User: A tryptophan in a loop stands out on this target, a response regulator from Persicobacter. What does the starting minibinder place against it, and against the surface around it?
Target sequence: MKIIIIDDEKEICLMLGKILAKLGHRVHCAHDCANAKILLKREQATLYFLDLNLPDGSGFDLISFIDHPANIYFMSAWDGESERKQVEALNVNGFIHKPFTKKDITLIIDQLPNE
Starting binder sequence: SLFLELARRAIEKREGAVVLRTRDYVLRVERKRDFKGRPYFEVFVFLRDESDRALPAVEMIPPNVSVEELERRIAELVRRFLERVREEEREEAQ

Folding the sequences together gives this model.
């Protein structure tokens, strides 16, 4: 499947992208909101990993640029109840706390609807 | 210790990152602001070879910590990261 990762830490995109590519997925990445919006106008995906904290905004701002149906997970190193409640209100697939593992990613992929 | 010197430099530095490169991993500490404008220290660690053996680890630490507390948080993150690398390698060998 096609997967989009939006994270300002290039090592996250690089290493997560390698894991997903080995599983047979195509991965596109952007590192800030401005470039993410440009990417989303040209590419859409089945699965999205969106960092909440971007240098020029929030991953929350990107939801309106994503075509539906889609699987959306937010990522954050903050362990805040407020941020968790905001994610729950958005009717997205979930929230991943950083740091996360290869096993966490595999479980997410395995739980997606099979097409 | 190297982590103490890294923590001191990170606290003294106004902008940018302080980086420690070891044989096995890279450790980066940087002052950042979140999407609500709240300041924090980002502590970020990943394997030196940038391999897919393990995903990077990260922690956001309040900016008003002492040098000693920042050092302690850095050391704990690195310790947990390296333990997780070993655990994942062990599980994949099974």
């Amino acid at each position: 499947m096609k997967i989009i990762i939006i994270d300002d830490e290039k090592e996250i995109c690089l290493m997560l992208g390698k894991i997903l590519a080995k599983l047979g997925h195509r991965v596109h990445c952007a590192h800030d909101c401005a470039n993410a919006k440009i990417l989303l106008k040209r590419e859409q995906a089945t699965l999205y990993f969106l960092d909440l904290n971007l240098p020029d905004g929030s991953g929350f701002d990107l939801i309106s640029f994503i075509d539906h149906p889609a699987n959306i997970y937010f990522m954050s190193a903050w362990d805040g109840e407020s941020e968790r409640k905001q994610v729950e209100a958005l009717n997205v697939n979930g929230f991943i706390h950083k740091p996360f593992t290869k096993k966490d990613i595999t479980l997410i992929i395995d739980q997606l609807p099979n097409e | 210790s190297l982590f103490l010197e890294l923590a001191r430099r990170a606290i003294e530095k106004r902008e940018g990152a302080v980086v420690l490169r070891t044989r096995d991993y890279v450790l980066r500490v940087e002052r950042k602001r979140d999407f609500k404008g709240r300041p924090y220290f980002e502590v970020f660690v990943f394997l030196r070879d940038e391999s897919d053996r393990a995903l990077p680890a990260v922690e956001m630490i309040p900016p008003n910590v002492s040098v000693e507390e920042l050092e302690r948080r850095i050391a704990e993150l690195v310790r947990r990261f390296l333990e997780r690398v070993r655990e994942e390698e062990r599980e994949e060998a099974q």

Advisor: That tryptophan is W78 of the target. In the modelled complex the binder's D34 hydrogen-bonds to it and lies against it, with Y40 and M60 also in contact. Nearby, binder R28 and K32 pair with the target's acidic D8, E9 and E11, while binder F46 and L55 cover greasier ground around M15. All of this is computed: both the structures and the verdicts below come from prediction, not from a laboratory measurement. A variant replaces the incumbent only if it is predicted to do better.

User: Start with F to H at position 35, F to G at position 46 and E to I at position 92. Is this variant going to bind the target worse?

Advisor: Yes, far worse, by prediction, so the starting design remains the incumbent. F35 sits in a loop against target L52, S58 and F60, F46 in a strand against E11 and M15, and E92 in a helix, salt-bridged to K102. The variant yields no reliable complex, so its new contacts can't be read. One likely factor is that glycine has no side chain to cover M15, though the three mutations can't be separated.

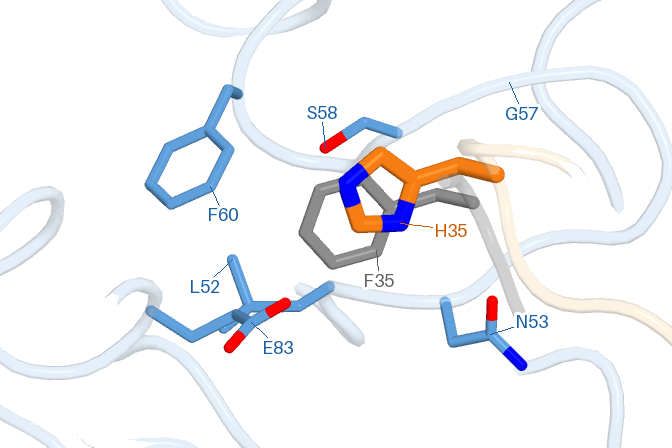
F to H at position 35, beside target residues L52, S58 and F60, with the old side chain in gray, the new one in orange and the target's residues in blue. Each close-up shows one of several predicted models, with close polar atoms joined by dashes; some don't hold up in repeat predictions, and the text doesn't count them.

User: Now R to D at position 33, E to D at position 50 and A to M at position 54. Judge the variant: does binding to the target drop?

Advisor: Yes, the predicted drop is large, and the incumbent stays. R33 has no steady contact with the target, and A54 only grazes M15. E50, in a loop, matters more: it lies over L14 and M15, and its backbone hydrogen-bonds to K18, although its charge sits close to the target's E11. Again no dependable pose emerges. Aspartate keeps the charge but is shorter, so it may cover L14 and M15 less well; that is only an inference.

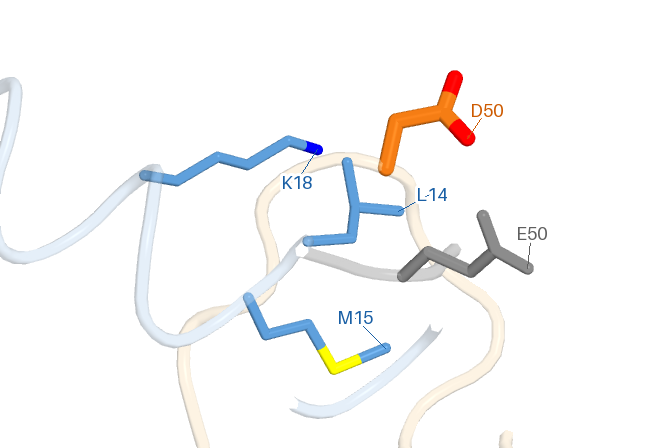
E to D at position 50, laid onto the earlier design's pose, near target residues L14, M15 and K18.

User: Next, F to Y at position 35, E to S at position 42 and M to A at position 60. Is this deleterious to binding of the target?

Advisor: No; it is predicted to be advantageous, and all three mutations carry forward into a new incumbent. Y35 keeps the contacts with L52, S58 and F60, reaches E83, and adds a hydrogen bond to Q86. On a strand, E42 had put a negative charge near the target's E9; S42 removes it. A60 still touches A77 and W78 despite its smaller side chain. The added hydrogen bond and the relieved repulsion plausibly both help, but nothing here shows which mutation counts most.

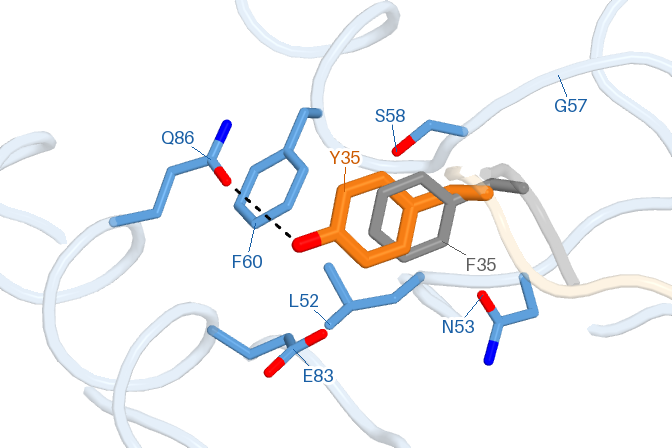
F to Y at position 35, with target residues L52, S58, F60, E83 and Q86.

User: From that incumbent, take Y to K at position 35, F to L at position 46 and E to R at position 88. Favourable or unfavourable for binding?

Advisor: Unfavourable, and strongly so in the prediction; the incumbent is unchanged. Y35 was lying against L52, S58, F60 and E83, F46 was covering E11 and M15, and E88, on a helix, was only lightly touching T101 and K102. No trustworthy pose replaces them. Lysine has no aromatic ring to set against F60, which may be part of the trouble.

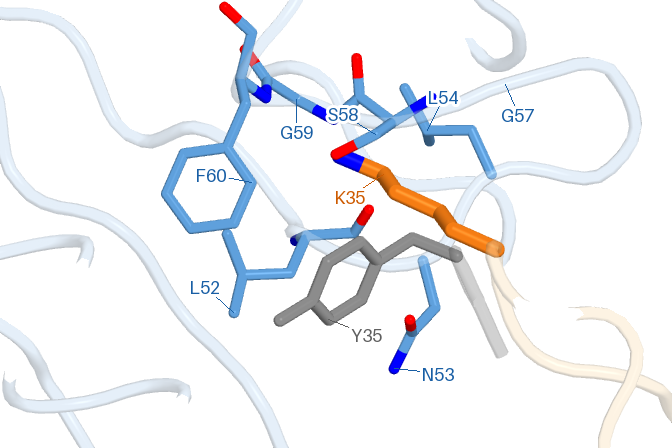
Y to K at position 35, laid onto the earlier design's pose, around target residues L52, S58 and F60.

User: Try R to M at position 28, F to M at position 44 and A to R at position 60. Does this improve binding, or is it a liability?

Advisor: It's a liability, with predicted binding far worse, so none of it is kept. On the strands, R28 loses its salt bridges with E9 and E11 when it becomes M28, and M44 no longer reaches I12 as F44 did. R60 does gain a salt bridge with D51, but it also sits near the like-charged K98. The likeliest cost is at position 28, where uncharged methionine can't answer the acidic pair.

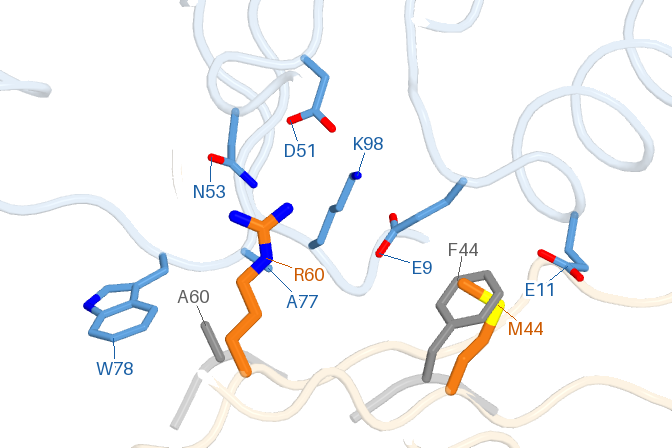
A to R at position 60 and F to M at position 44, with target residues E9, E11, D51, W78 and K98.

User: What about F to A at position 46, L to N at position 55 and E to R at position 92? Is the variant going to bind the target worse?

Advisor: Yes, much worse, the model suggests, and the incumbent holds. L55 is a loop residue nestled among M15, L16, I19, F100, T101 and K102; F46 covers E11 and M15; E92 pairs with K102. The variant gives no pose to rely on. Putting polar asparagine into L55's largely greasy pocket is a plausible reason, but the other two mutations may contribute.

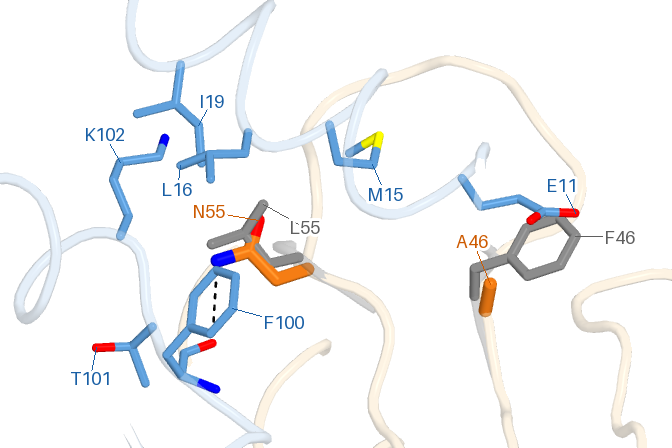
L to N at position 55 and F to A at position 46, near target residues E11, M15, I19 and F100.

User: Then R to K at position 53, L to P at position 55 and E to R at position 88. Judge it: does binding drop?

Advisor: Yes, it is expected to drop a long way, leaving the incumbent in place. R53's backbone hydrogen-bonds to K102, and L55 fills that same pocket around M15 and F100. E88 makes only light contact with T101 and K102. With no dependable new pose, the contacts can't settle the cause. Proline is smaller than leucine and may fill the pocket poorly.

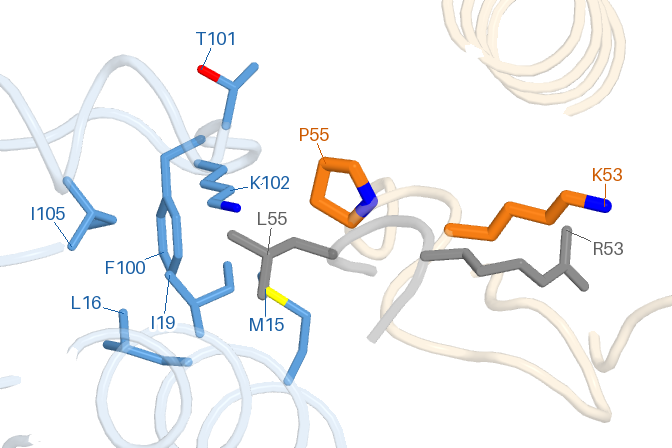
L to P at position 55 and R to K at position 53, near target residues M15, I19, F100 and K102.

User: Consider D to K at position 34, L to W at position 47 and V to P at position 58. Is it deleterious?

Advisor: Yes, deleterious, and the predicted loss is large; the incumbent stands. D34 hydrogen-bonds to W78, L47 brushes M15, and V58 lies against A77 and K98. All three are strand positions, and the model finds no convincing complex once they change. Proline lacks the backbone N–H that strands use for pairing, so P58 may disturb the binder itself.

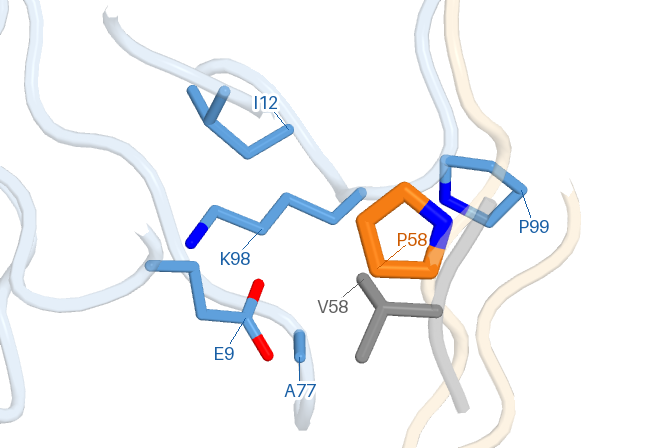
V to P at position 58, near target residues A77, K98 and P99.

User: Now A to S at position 17, K to E at position 36 and A to P at position 54. Favourable or unfavourable?

Advisor: Unfavourable, by prediction, so the incumbent keeps its place. K36, in a loop, had a hydrogen bond to S82 and a salt bridge with E83; E36 has neither and merely grazes Q86. S17 is away from the target, as A17 was, and P54 loses a slight contact with M15. Reversing the charge beside E83 is the likeliest reason, though contacts made by D52, L55 and R84 also disappear.

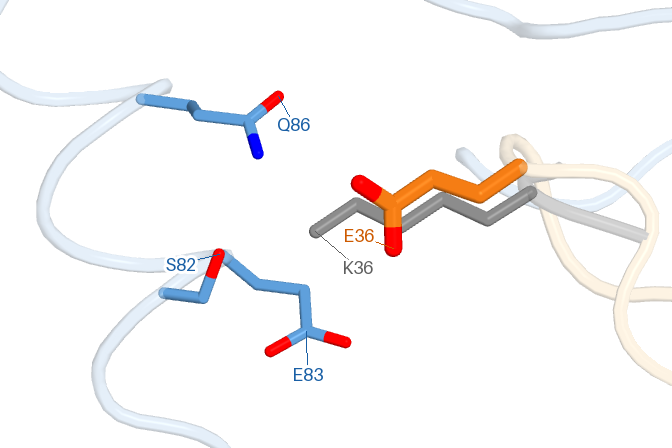
K to E at position 36, beside target residues S82, E83 and Q86.

User: Take F to H at position 46, E to Q at position 50 and A to T at position 60. Does it improve binding, or is it a liability?

Advisor: It's a liability in the prediction, and the incumbent is retained. Yet H46 still meets E11 and M15, T60 still meets A77 and W78, and Q50 keeps L14, M15 and the backbone hydrogen bond to K18 while shedding the charge near E11. Y40 even gains a hydrogen bond to N53. These contacts don't explain the loss.

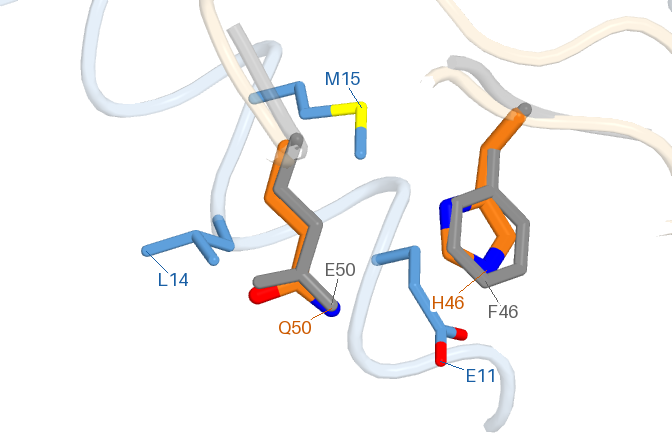
E to Q at position 50 and F to H at position 46, with target residues E11, L14 and M15.

User: Next come D to N at position 34, A to L at position 54 and E to D at position 88. Is the variant going to bind worse?

Advisor: Yes, far worse, as modelled, so D34 and its companions stay. D34 both hydrogen-bonds to W78 and lies against it; N34 only skims W78 and N53. L54 touches M15 no more than A54 did, and D88 loses E88's light contact. R38's salt bridge with E83 vanishes too. The weakened hold on W78 probably matters, but asparagine is so similar in size to aspartate that size alone can't explain it.

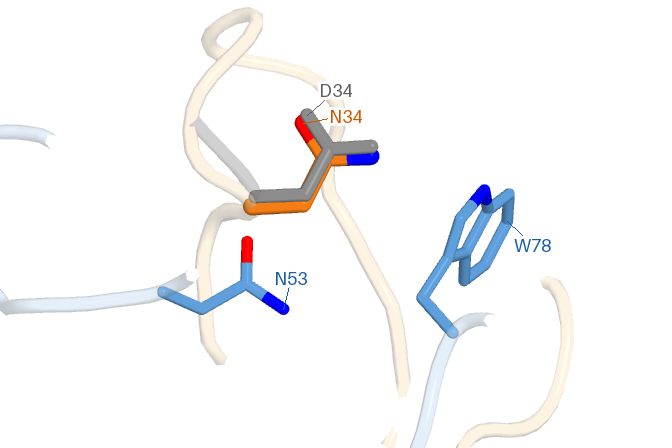
D to N at position 34, beside target residues N53 and W78.

User: Try Y to K at position 35, R to G at position 38 and F to L at position 44. Judge the variant: does binding drop?

Advisor: Yes, a large drop is predicted, and the incumbent remains. K35 keeps only S58 out of all that Y35 touched, losing both the Q86 and N53 hydrogen bonds. G38 gives up the strand residue R38's salt bridge with E83, and L44 has a lighter hold on E9 and E11 than F44. Losing the aromatic ring at position 35 is a reasonable suspect, not an isolated cause.

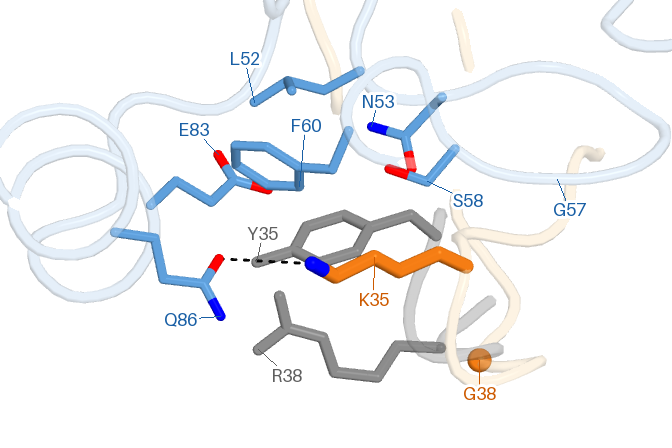
Y to K at position 35 and R to G at position 38, near target residues L52, S58, F60, E83 and Q86.

User: How about Y to N at position 40, R to K at position 53 and V to Q at position 58? Is that deleterious?

Advisor: Yes, it is predicted to be deleterious, and the incumbent is kept. The contacts give a mixed picture. Q58 keeps A77 and K98 and adds a hydrogen bond to K98, N40 rests against W78, and E88 gains a salt bridge with K102. Against that, K53 loses the backbone hydrogen bond to K102. That loss may count, but the contacts as a whole don't account for the result.

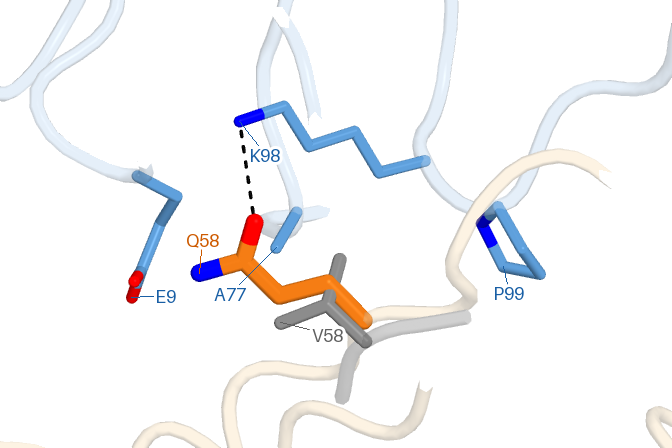
V to Q at position 58, near target residues A77, K98 and P99.

User: Then A to I at position 57, R to E at position 84 and E to D at position 92. Favourable or unfavourable?

Advisor: Unfavourable, the prediction says, with no change of incumbent. I57 still meets P99 and E84 still meets T101, but D92 loses E92's salt bridge with K102. E88 picks up a salt bridge to that lysine, while Y35 loses its hydrogen bond to Q86. Aspartate's shorter side chain may not reach K102, though the mutations can't be told apart.

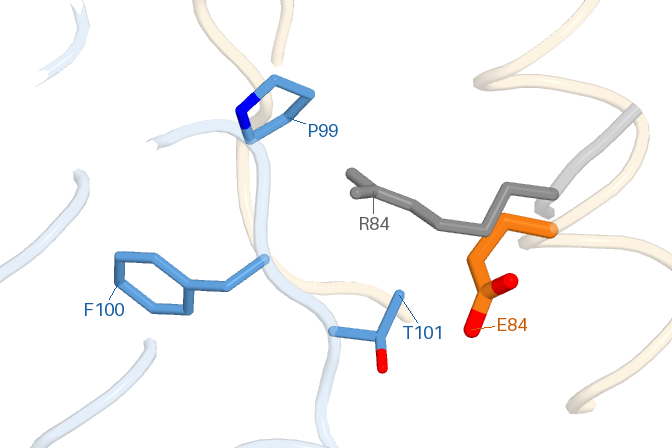
R to E at position 84, near target residues P99, F100 and T101.

User: Now R to K at position 28, E to R at position 30 and F to L at position 44. Does this improve binding, or is it a liability?

Advisor: It improves predicted binding, and all three mutations join the incumbent. K28 keeps the salt bridges with E9 and E11. On the same strand, E30 had placed a negative charge near E9; R30 instead forms salt bridges with D8 and E9 and hydrogen-bonds to D8's backbone. L44 still covers E11 and I12 but leaves E9. Turning repulsion into attraction at position 30 is the likeliest reason, though no variant tests it alone.

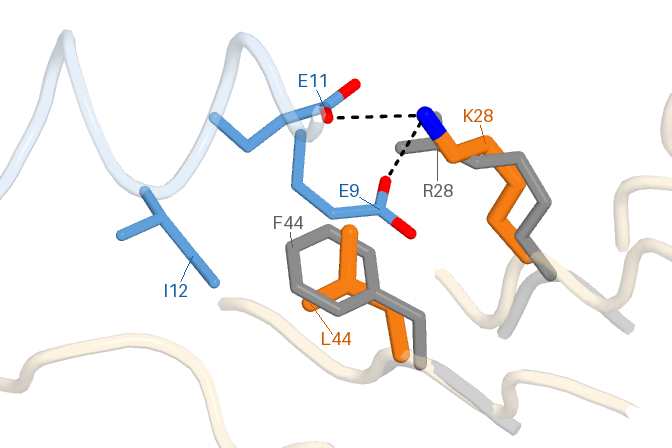
F to L at position 44 and R to K at position 28, beside target residues E9, E11 and I12.

User: On that incumbent, K to R at position 36, F to Y at position 46 and L to P at position 47. Is it going to bind the target worse?

Advisor: Yes, worse, according to the model, so the incumbent stays. R36 loses K36's hydrogen bond to S82, and D34 no longer rests against W78. Y46 keeps E11 and M15, P47 gains firmer contact with M15, and D52 recovers contacts with I19 and K102. The lost S82 and W78 contacts may outweigh those gains, but no single mutation can be blamed.

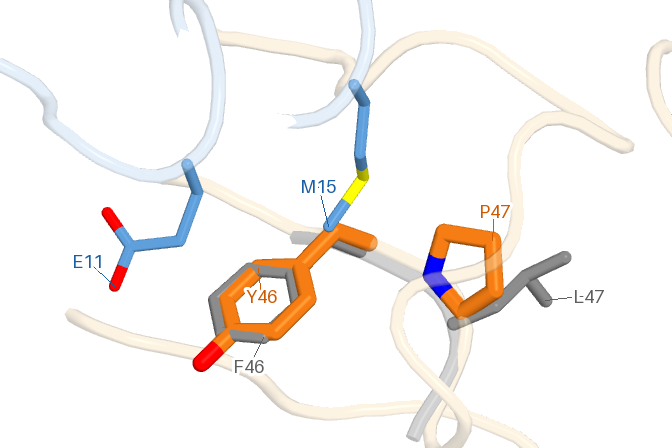
F to Y at position 46 and L to P at position 47, near target residues E11 and M15.

User: And L to P at position 47, E to L at position 50 and N to D at position 64? Judge it: does binding drop?

Advisor: Yes, it is predicted to drop, and the incumbent is unchanged. L50 keeps L14 and the backbone hydrogen bond to K18 but leaves M15, though P47 now covers M15. D64, like N64, has no steady contact. Elsewhere D34 comes away from W78 and P56 from E11, while D52 and E88 each gain a bond to K102. The lost contacts may explain the drop, but the three mutations can't be untangled.

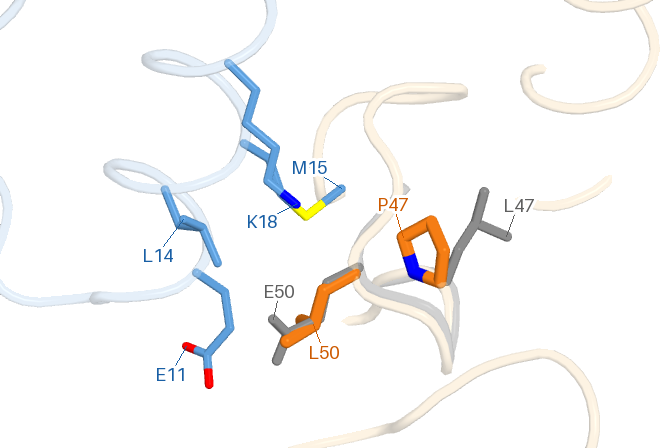
E to L at position 50 and L to P at position 47, near target residues E11, L14, M15 and K18.

User: Which design stands at the end?

Advisor: The one carrying Y35, S42 and A60 together with K28, R30 and L44. It is predicted to bind far better than the starting design.
Final binder sequence: SLFLELARRAIEKREGAVVLRTRDYVLKVRRKRDYKGRPYFSVLVFLRDESDRALPAVEAIPPNVSVEELERRIAELVRRFLERVREEEREEAQ

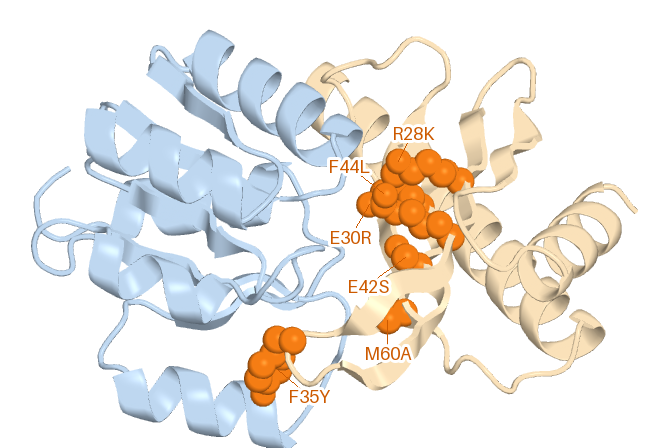
The whole final complex, with the target in pale blue, the binder in pale orange and the side chains that differ from the start as orange spheres.

User: So what does this target want from a binder?

Advisor: The predictions favor positive side chains at 28, 30 and 32, facing the target's D8, E9 and E11. Either arginine or lysine serves at 28. K36 and R38 suit the S82 and E83 side, and an uncharged S42 avoids repelling E9.

At 35 they favor an aromatic residue, tyrosine in the best design; histidine and lysine appear only in far weaker variants. F46 and L55 are best left as they are over the greasy patch around M15, and every replacement tried there sits in a losing variant. Position 44 is less clear: leucine appears in both a better and a far worse variant.

Around W78, keep D34 and Y40, with a small alanine at 60. E50 and E92 also look worth keeping, the latter for K102. Avoid adding negative charge near the acidic residues, polar side chains at 55, and proline at 47, 54, 55 or 58. Most of these mutations were tried in groups, so each lesson is a lean in the predictions, not a proven rule.